The target was ExtraCellular Mutant, Ecm15p, from Desulfurella.

Target sequence: MAVCGITVIPIGTSSPSVSACIAKVVSLIKESSFKVMPTPIGTAIEGELEEILKLIPKVRDTIYSEGLNRVVMNVYIDERNDKQLTLKGKMESLENKLGGKV

Starting minibinder sequence: STSTGVYSKEDILLIAIHMQWEPDAEIERGEDGNTFTIRYRKRNAKGKLKDAVLVIDLKNRIVTLTLEN

Structure prediction before any mutation:
């Protein structure tokens, strides 16, 4: 199990069109079997790395289907072979480091 | 431009986790311990890297993002 962060930046559109593109990307990712948590700055995903990687060309295809010719994606991958990482576990760890101030 | 939103506890934690993943982010915690200021660069719709400032108010669950034009 891996924890992944993906940021998708469609290039060549105006601000409202960017929002529409991102909404379609989020919908695509939510239809997967992954645990998915969208944020205003990107999408957090929990799942098997090999299956998460299959999303990347599908995200690209979604952006191109909107009539754009360029996309920039940032993908962060966190995986350990000695522990199962979860988004819930990462949130609990951060909350503890913040002293419960959230 | 500036945008401001109010978020759930889970969304605040996820935003903060995401900012730790930004490779060039400079994170500063305010003196009261309730505010984080994250300075980073974000690509705009033209593909250019622009300065961005994200401010997280943990107590009130407010996130403000300011983007350089």
């Amino acid at each position: 199990m891996a924890v992944c962060g993906i940021t998708v930046i469609p290039i060549g559109t105006s601000s409202p069109s960017v929002s529409a593109c991102i909404a379609k990307v989020v919908s695509l990712i939510k239809e997967s079997s992954f645990k998915v948590m969208p944020t205003p700055i990107g999408t957090a995903i929990e799942g098997e790395l090999e299956e998460i990687l299959k999303l990347i060309p599908k995200v690209r295809d979604t952006i191109y289907s909107e009539g754009l010719n360029r996309v920039v994606m940032n993908v962060y991958i966190d995986e350990r072979n000695d522990k199962q990482l979860t988004l819930k576990g990462k949130m609990e760890s951060l909350e503890n480091k913040l002293g419960g101030k959230v | 431009s500036t945008s401001t939103g109010v978020y759930s506890k889970e969304d605040i934690l996820l935003i903060a986790i995401h900012m730790q993943w930004e490779p060039d982010a400079e994170i500063e915690r305010g003196e009261d311990g309730n505010t984080f200021t994250i300075r980073y660069r974000k690509r705009n719709a033209k593909g250019k890297l622009k300065d961005a400032v994200l401010v997280i108010d943990l107590k009130n669950r407010i996130v403000t993002l300011t983007l350089e034009n």

Every structure and effect reported here came from computational prediction of the interface, not from measurement.

The L58Y variant of the binder lost predicted affinity relative to the starting sequence. Leucine and tyrosine at this loop position both lay against target L98, but with tyrosine, K9, I12 and L13 of the binder's helix all lost contact with target V102. The larger ring may have displaced the target's tail. The parent sequence, meaning the best design so far, stayed unchanged.

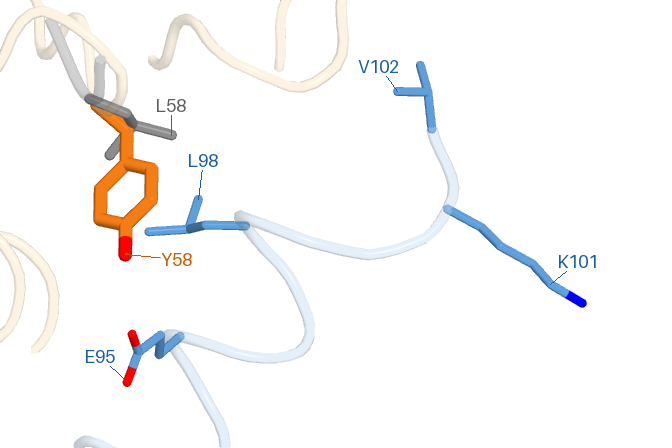
L58Y is shown near target L98 and V102, with the old side chain gray, the new one orange and target residues blue. Only one of the repeated predictions is pictured each time, with dashes for its possible hydrogen bonds; the text follows the consensus of the predictions, so the two can differ.

In the model, the I15T/H18M variant seemed to bind more strongly than the parent sequence. On the binder's helix, H18 had touched target G5, I41, G42 and T43 and hydrogen-bonded to the T43 backbone. Methionine gave up that bond but added target T39 and A44, while position 15 shifted from target P40 to I41. A flexible, nonpolar chain may have filled this site better than a ring, although neither swap was tested alone. Both were carried forward.

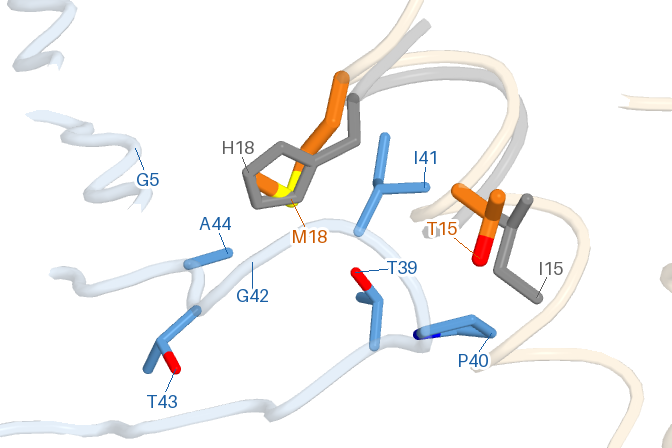
I15T and H18M are shown with target G5 and T39 through A44.

The predicted consequence of I17M/W21M was greatly weakened binding. Binder I17 had rested against K90, M91 and L94 on a target helix, and M17 kept only K90. One turn along, W21 had covered target V3, C4, G5 and Y76, and M21 kept only Y76. Packing thus thinned at two neighboring sites, and the pair was discarded.

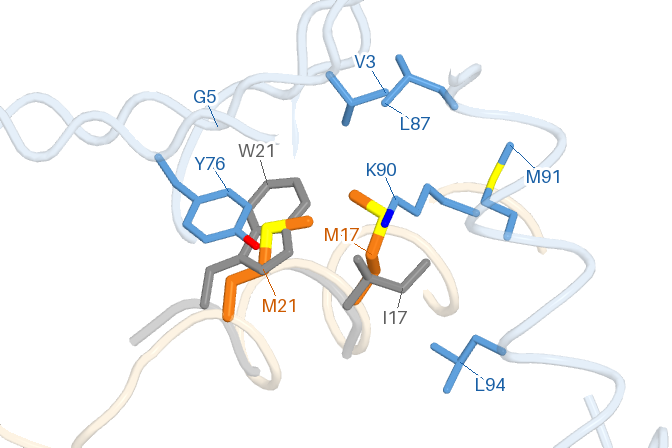
I17M and W21M appear with target V3, G5, Y76, K90, M91 and L94.

With K9L present, the binder's hold on the target was expected to loosen sharply. K9, early in the binder's helix, had formed a salt bridge with target E95 and touched V102. Leucine only grazed E95. An uncharged side chain cannot pair with a carboxylate, which probably explained the loss, and lysine was retained.

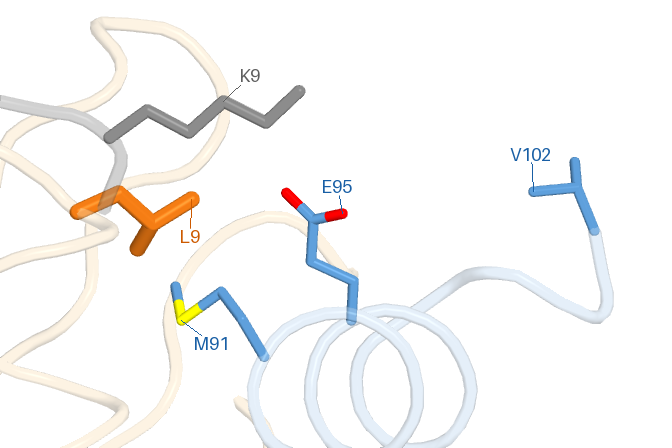
K9L is shown beside target M91, E95 and V102.

The I17M variant, now with tryptophan left at position 21, lost computed affinity. Methionine again touched target K90 but not M91 or L94, suggesting that the longer chain fitted poorly against this helix. The swap was dropped. Its penalty was smaller than that of I17M/W21M, implying that W21M had added a cost of its own.

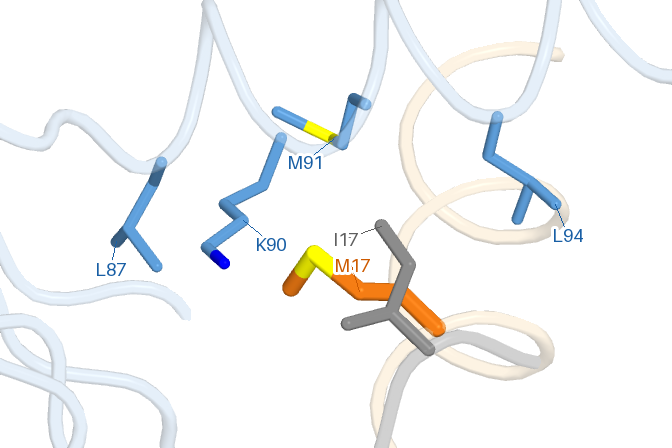
I17M appears with target L87, K90, M91 and L94.

The L14M variant appeared, by prediction, to bind more strongly than the parent sequence. Leucine at this helix position had contacted target M37, T39 and M91. Methionine kept all three and extended to A44 and L87, so its extra reach probably filled space between the target's strands and helix. L14M joined I15T/H18M in the parent sequence.

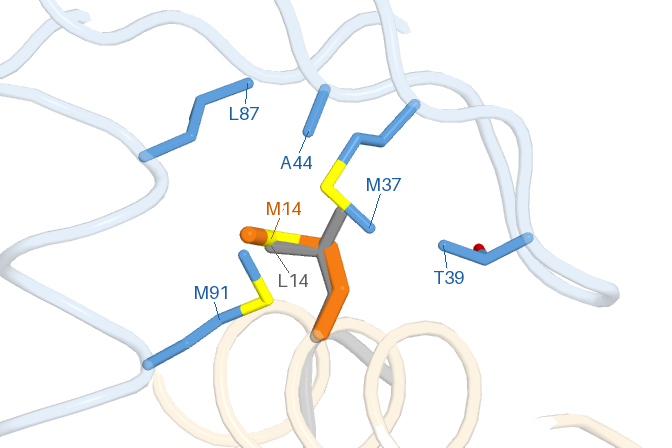
L14M is shown among target M37, T39, A44, L87 and M91.

The modelled consequence of M18E was much weaker binding. Glutamate made a hydrogen bond to target T39 and stayed against I41, but lost methionine's contacts with G42, T43 and A44. One hydrogen bond was probably too little to repay both the lost packing and the cost of drawing a charge out of water. Methionine stayed.

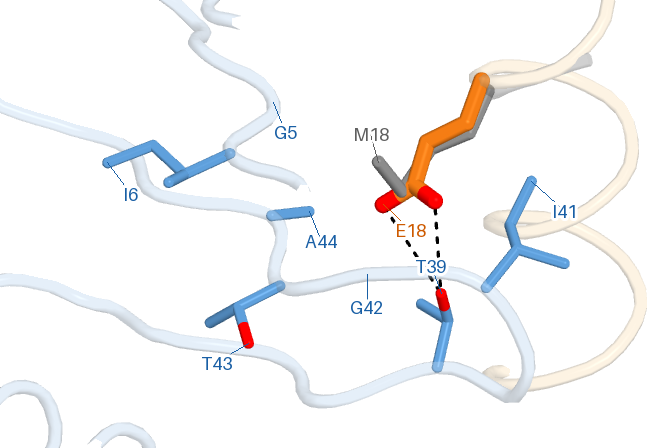
M18E appears with target T39, I41, G42, T43 and A44.

Once R43F/L54W was introduced, the binder's hold was predicted to loosen. Both positions lay on binder strands. F43 touched target I9 and V72 as arginine had, and W54 added target P40 to leucine's contact with I41. However, binder T15 lost target I41, and binder V63 lost target P40. Tryptophan may have crowded its neighbors, but this design could not separate the two swaps, and neither was kept.

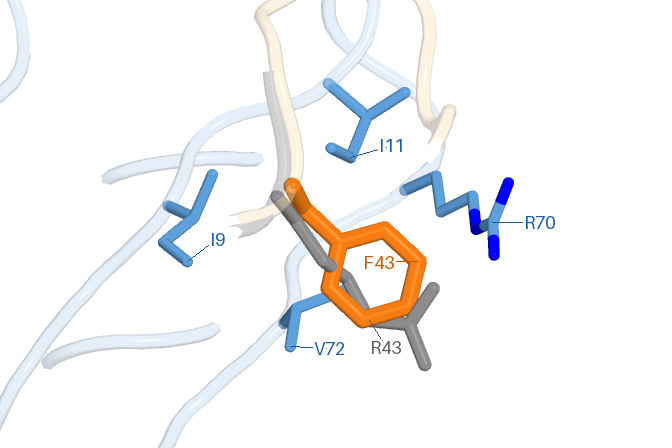
R43F is shown near target I9, I11, R70 and V72.

The A45P variant roughly kept its predicted affinity. Alanine in this binder loop had made a backbone-to-backbone hydrogen bond with target G12. Proline preserved the bond and added a contact with target V18, which brought no evident benefit. The parent sequence kept alanine.

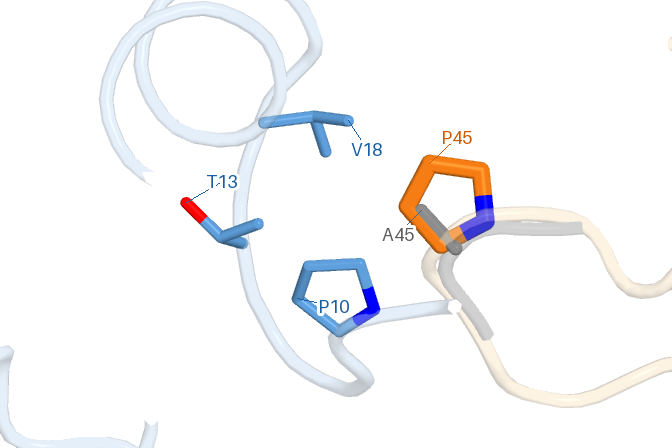
A45P appears beside target P10, T13 and V18.

The Y7M/T15S variant seemed in the model to bind far less strongly than the parent sequence. Methionine at loop position 7 still lay against target P40, but serine only brushed the P40 and I41 that threonine had contacted. Binder L54 and V63 also lost their contacts with this target loop. The missing threonine methyl group, the missing aromatic ring or both may have been responsible, and the pair was set aside.

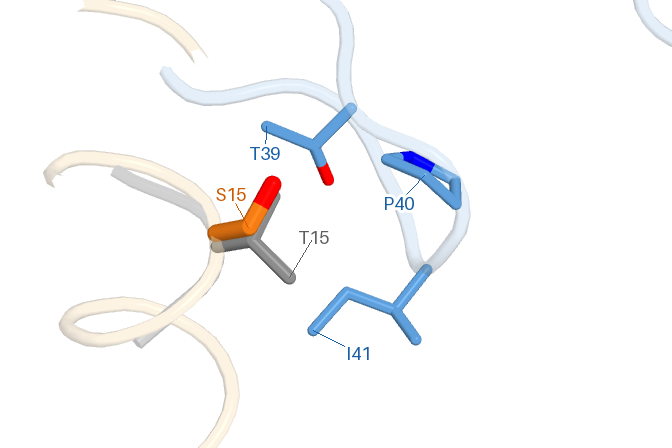
T15S is shown with target T39, P40 and I41.

The computed result of I17F was weakened binding. Like methionine, phenylalanine retained target K90 and lost M91 and L94, and binder T15 also parted from target I41. The ring was probably too bulky to settle against the target helix, so isoleucine remained.

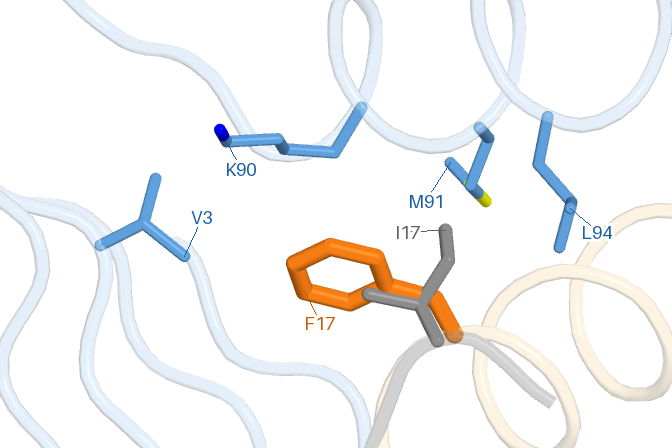
I17F appears near target V3, K90, M91 and L94.

With R43M in place, the binder's grip was expected to hold about steady. Methionine preserved the contacts with target I9 and V72 and removed a positive charge that had sat near target R70. This suggested that the repulsion was minor and that arginine's hydrocarbon portion supplied the packing. The swap was not adopted.

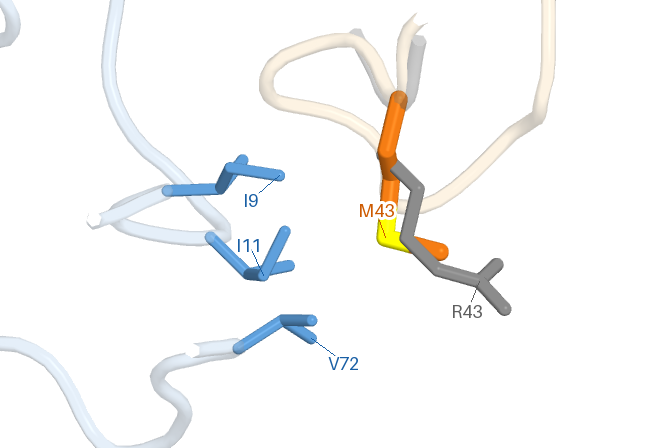
R43M is shown beside target I9, I11 and V72.

The A45L variant kept about the same modelled affinity. Leucine, like proline, maintained the backbone hydrogen bond to target G12 and reached V18, while binder T15 and V63 lost target P40. Side-chain identity appeared to matter little at a position that interacted through its backbone, and alanine again stayed.

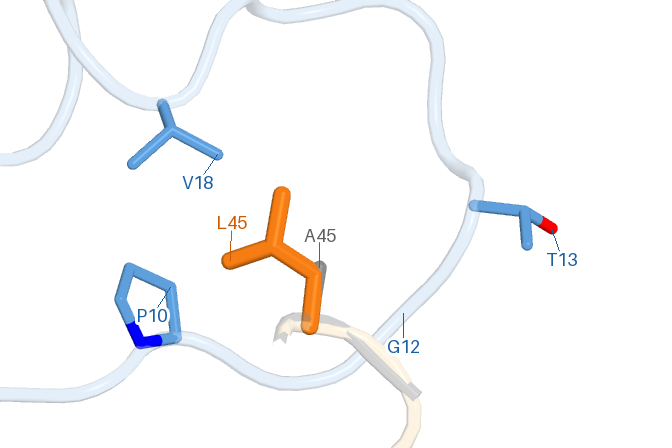
A45L appears with target P10, G12, T13 and V18.

The L54F variant was predicted to bind much less strongly than the parent sequence. Phenylalanine touched target I41 as leucine had, but binder T15 lost both target P40 and I41, and binder V63 lost P40. The pattern resembled that of the design containing L54W, suggesting that an aromatic ring here disturbed the packing around the target loop. Leucine was retained.

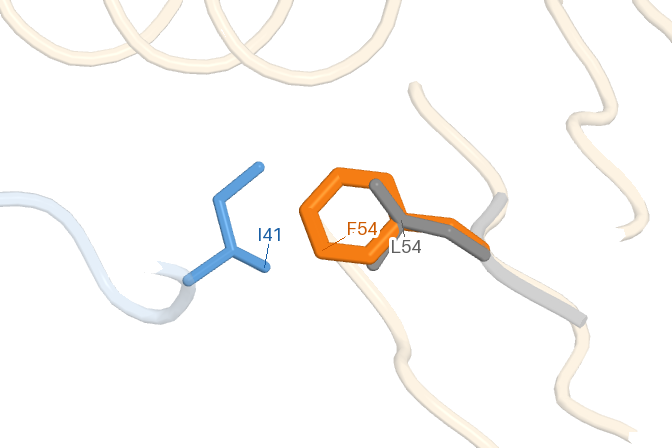
L54F is shown next to target I41.

The predicted consequence of I17A was essentially preserved binding. Alanine made only glancing contact with target K90 and L94, while binder E10 gained target M37 and binder R29 gained target L98. Lost contacts alone therefore seemed unlikely to explain I17M and I17F; the position apparently tolerated a small side chain better than a long or bulky one. The parent sequence was unchanged.

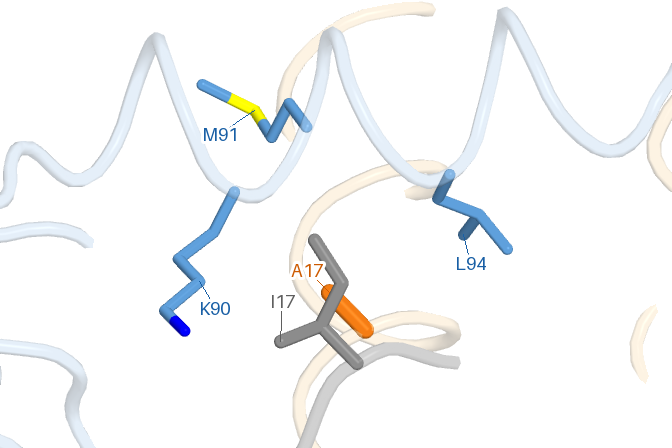
I17A appears beside target K90, M91 and L94.

When W21I was present, the binder's computed hold loosened. Isoleucine, like methionine earlier, reached target Y76 but not V3, C4 or G5. The broad indole ring was probably needed to span these strand residues, and tryptophan was kept.

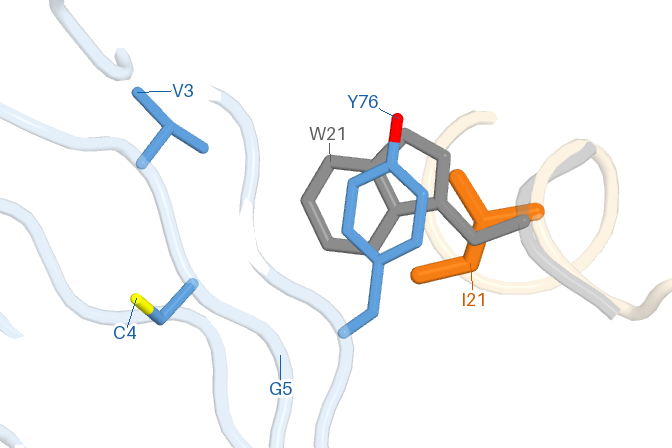
W21I is shown with target V3, C4, G5 and Y76.

The D11Q variant gained predicted affinity. Aspartate at this helix position had scarcely reached target M37 and P38, whereas glutamine formed a hydrogen bond to the P38 backbone. Glutamine is one carbon longer, and its amide can donate a hydrogen bond to a carbonyl, which probably accounted for the gain. D11Q entered the parent sequence.

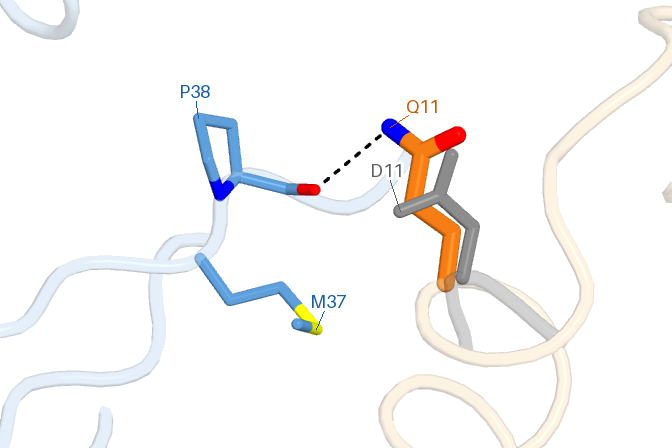
D11Q appears near target M37 and P38.

The M19Y/K46I variant seemed, as modelled, to bind far less strongly than the parent sequence. Tyrosine on the binder's helix touched target I41 just as methionine had. In the binder's loop, lysine had only skimmed target I11, and isoleucine made no lasting contact. These small differences did not explain so large a loss, and neither swap was kept.

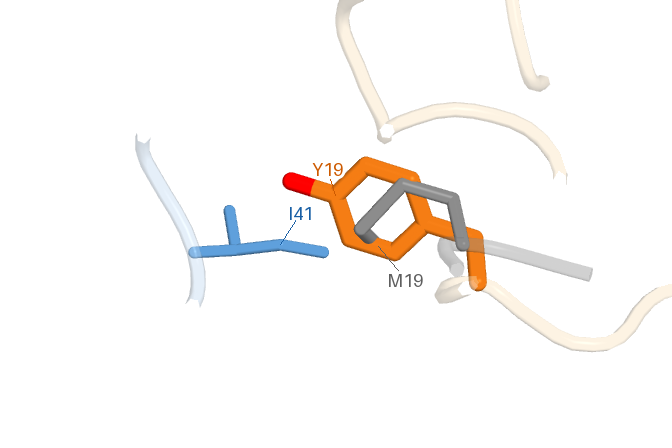
M19Y is shown beside target I41.

The best design overall was D11Q/L14M/I15T/H18M, which had a confidently modelled interface and was predicted to bind far better than the starting sequence.

Final binder sequence: STSTGVYSKEQILMTAIMMQWEPDAEIERGEDGNTFTIRYRKRNAKGKLKDAVLVIDLKNRIVTLTLEN

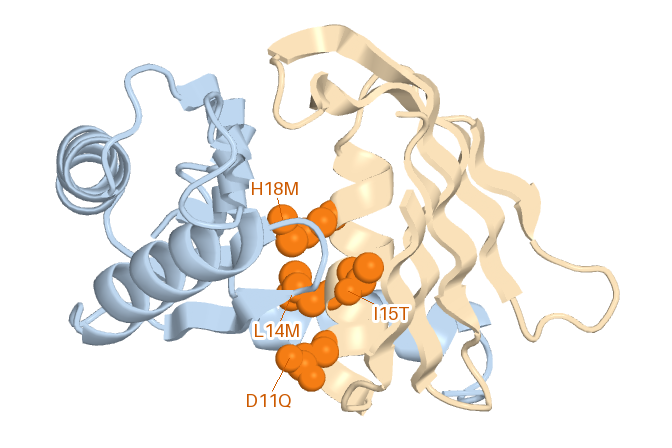
The final complex is shown with the target pale blue, the binder pale orange and the side chains changed from the start as orange spheres.

The predictions favored a binder whose helix carried most of the interface. Flexible, nonpolar methionines suited binder positions 14 and 18, around target T39 and A44, although M18 was introduced only together with T15. Position 21 did best with tryptophan spanning target V3 through G5 and Y76. Two polar contacts complemented this packing: a salt bridge from binder K9 to target E95, and a hydrogen bond from binder Q11 to the backbone of target P38. Around target P40 and I41, the favored binder set was Y7, T15, M19 and L54, although the first three were varied only in paired swaps.

The predictions disfavored leucine at binder position 9, a negative charge at 18, smaller side chains at 21, long or bulky ones at 17, and aromatic rings at 54 or 58. They tolerated alanine at 17, methionine at 43, and proline or leucine at 45, without a gain. Added reach appeared to help where it filled space or met a hydrogen-bond partner, and to hurt where it crowded residues that were already well packed.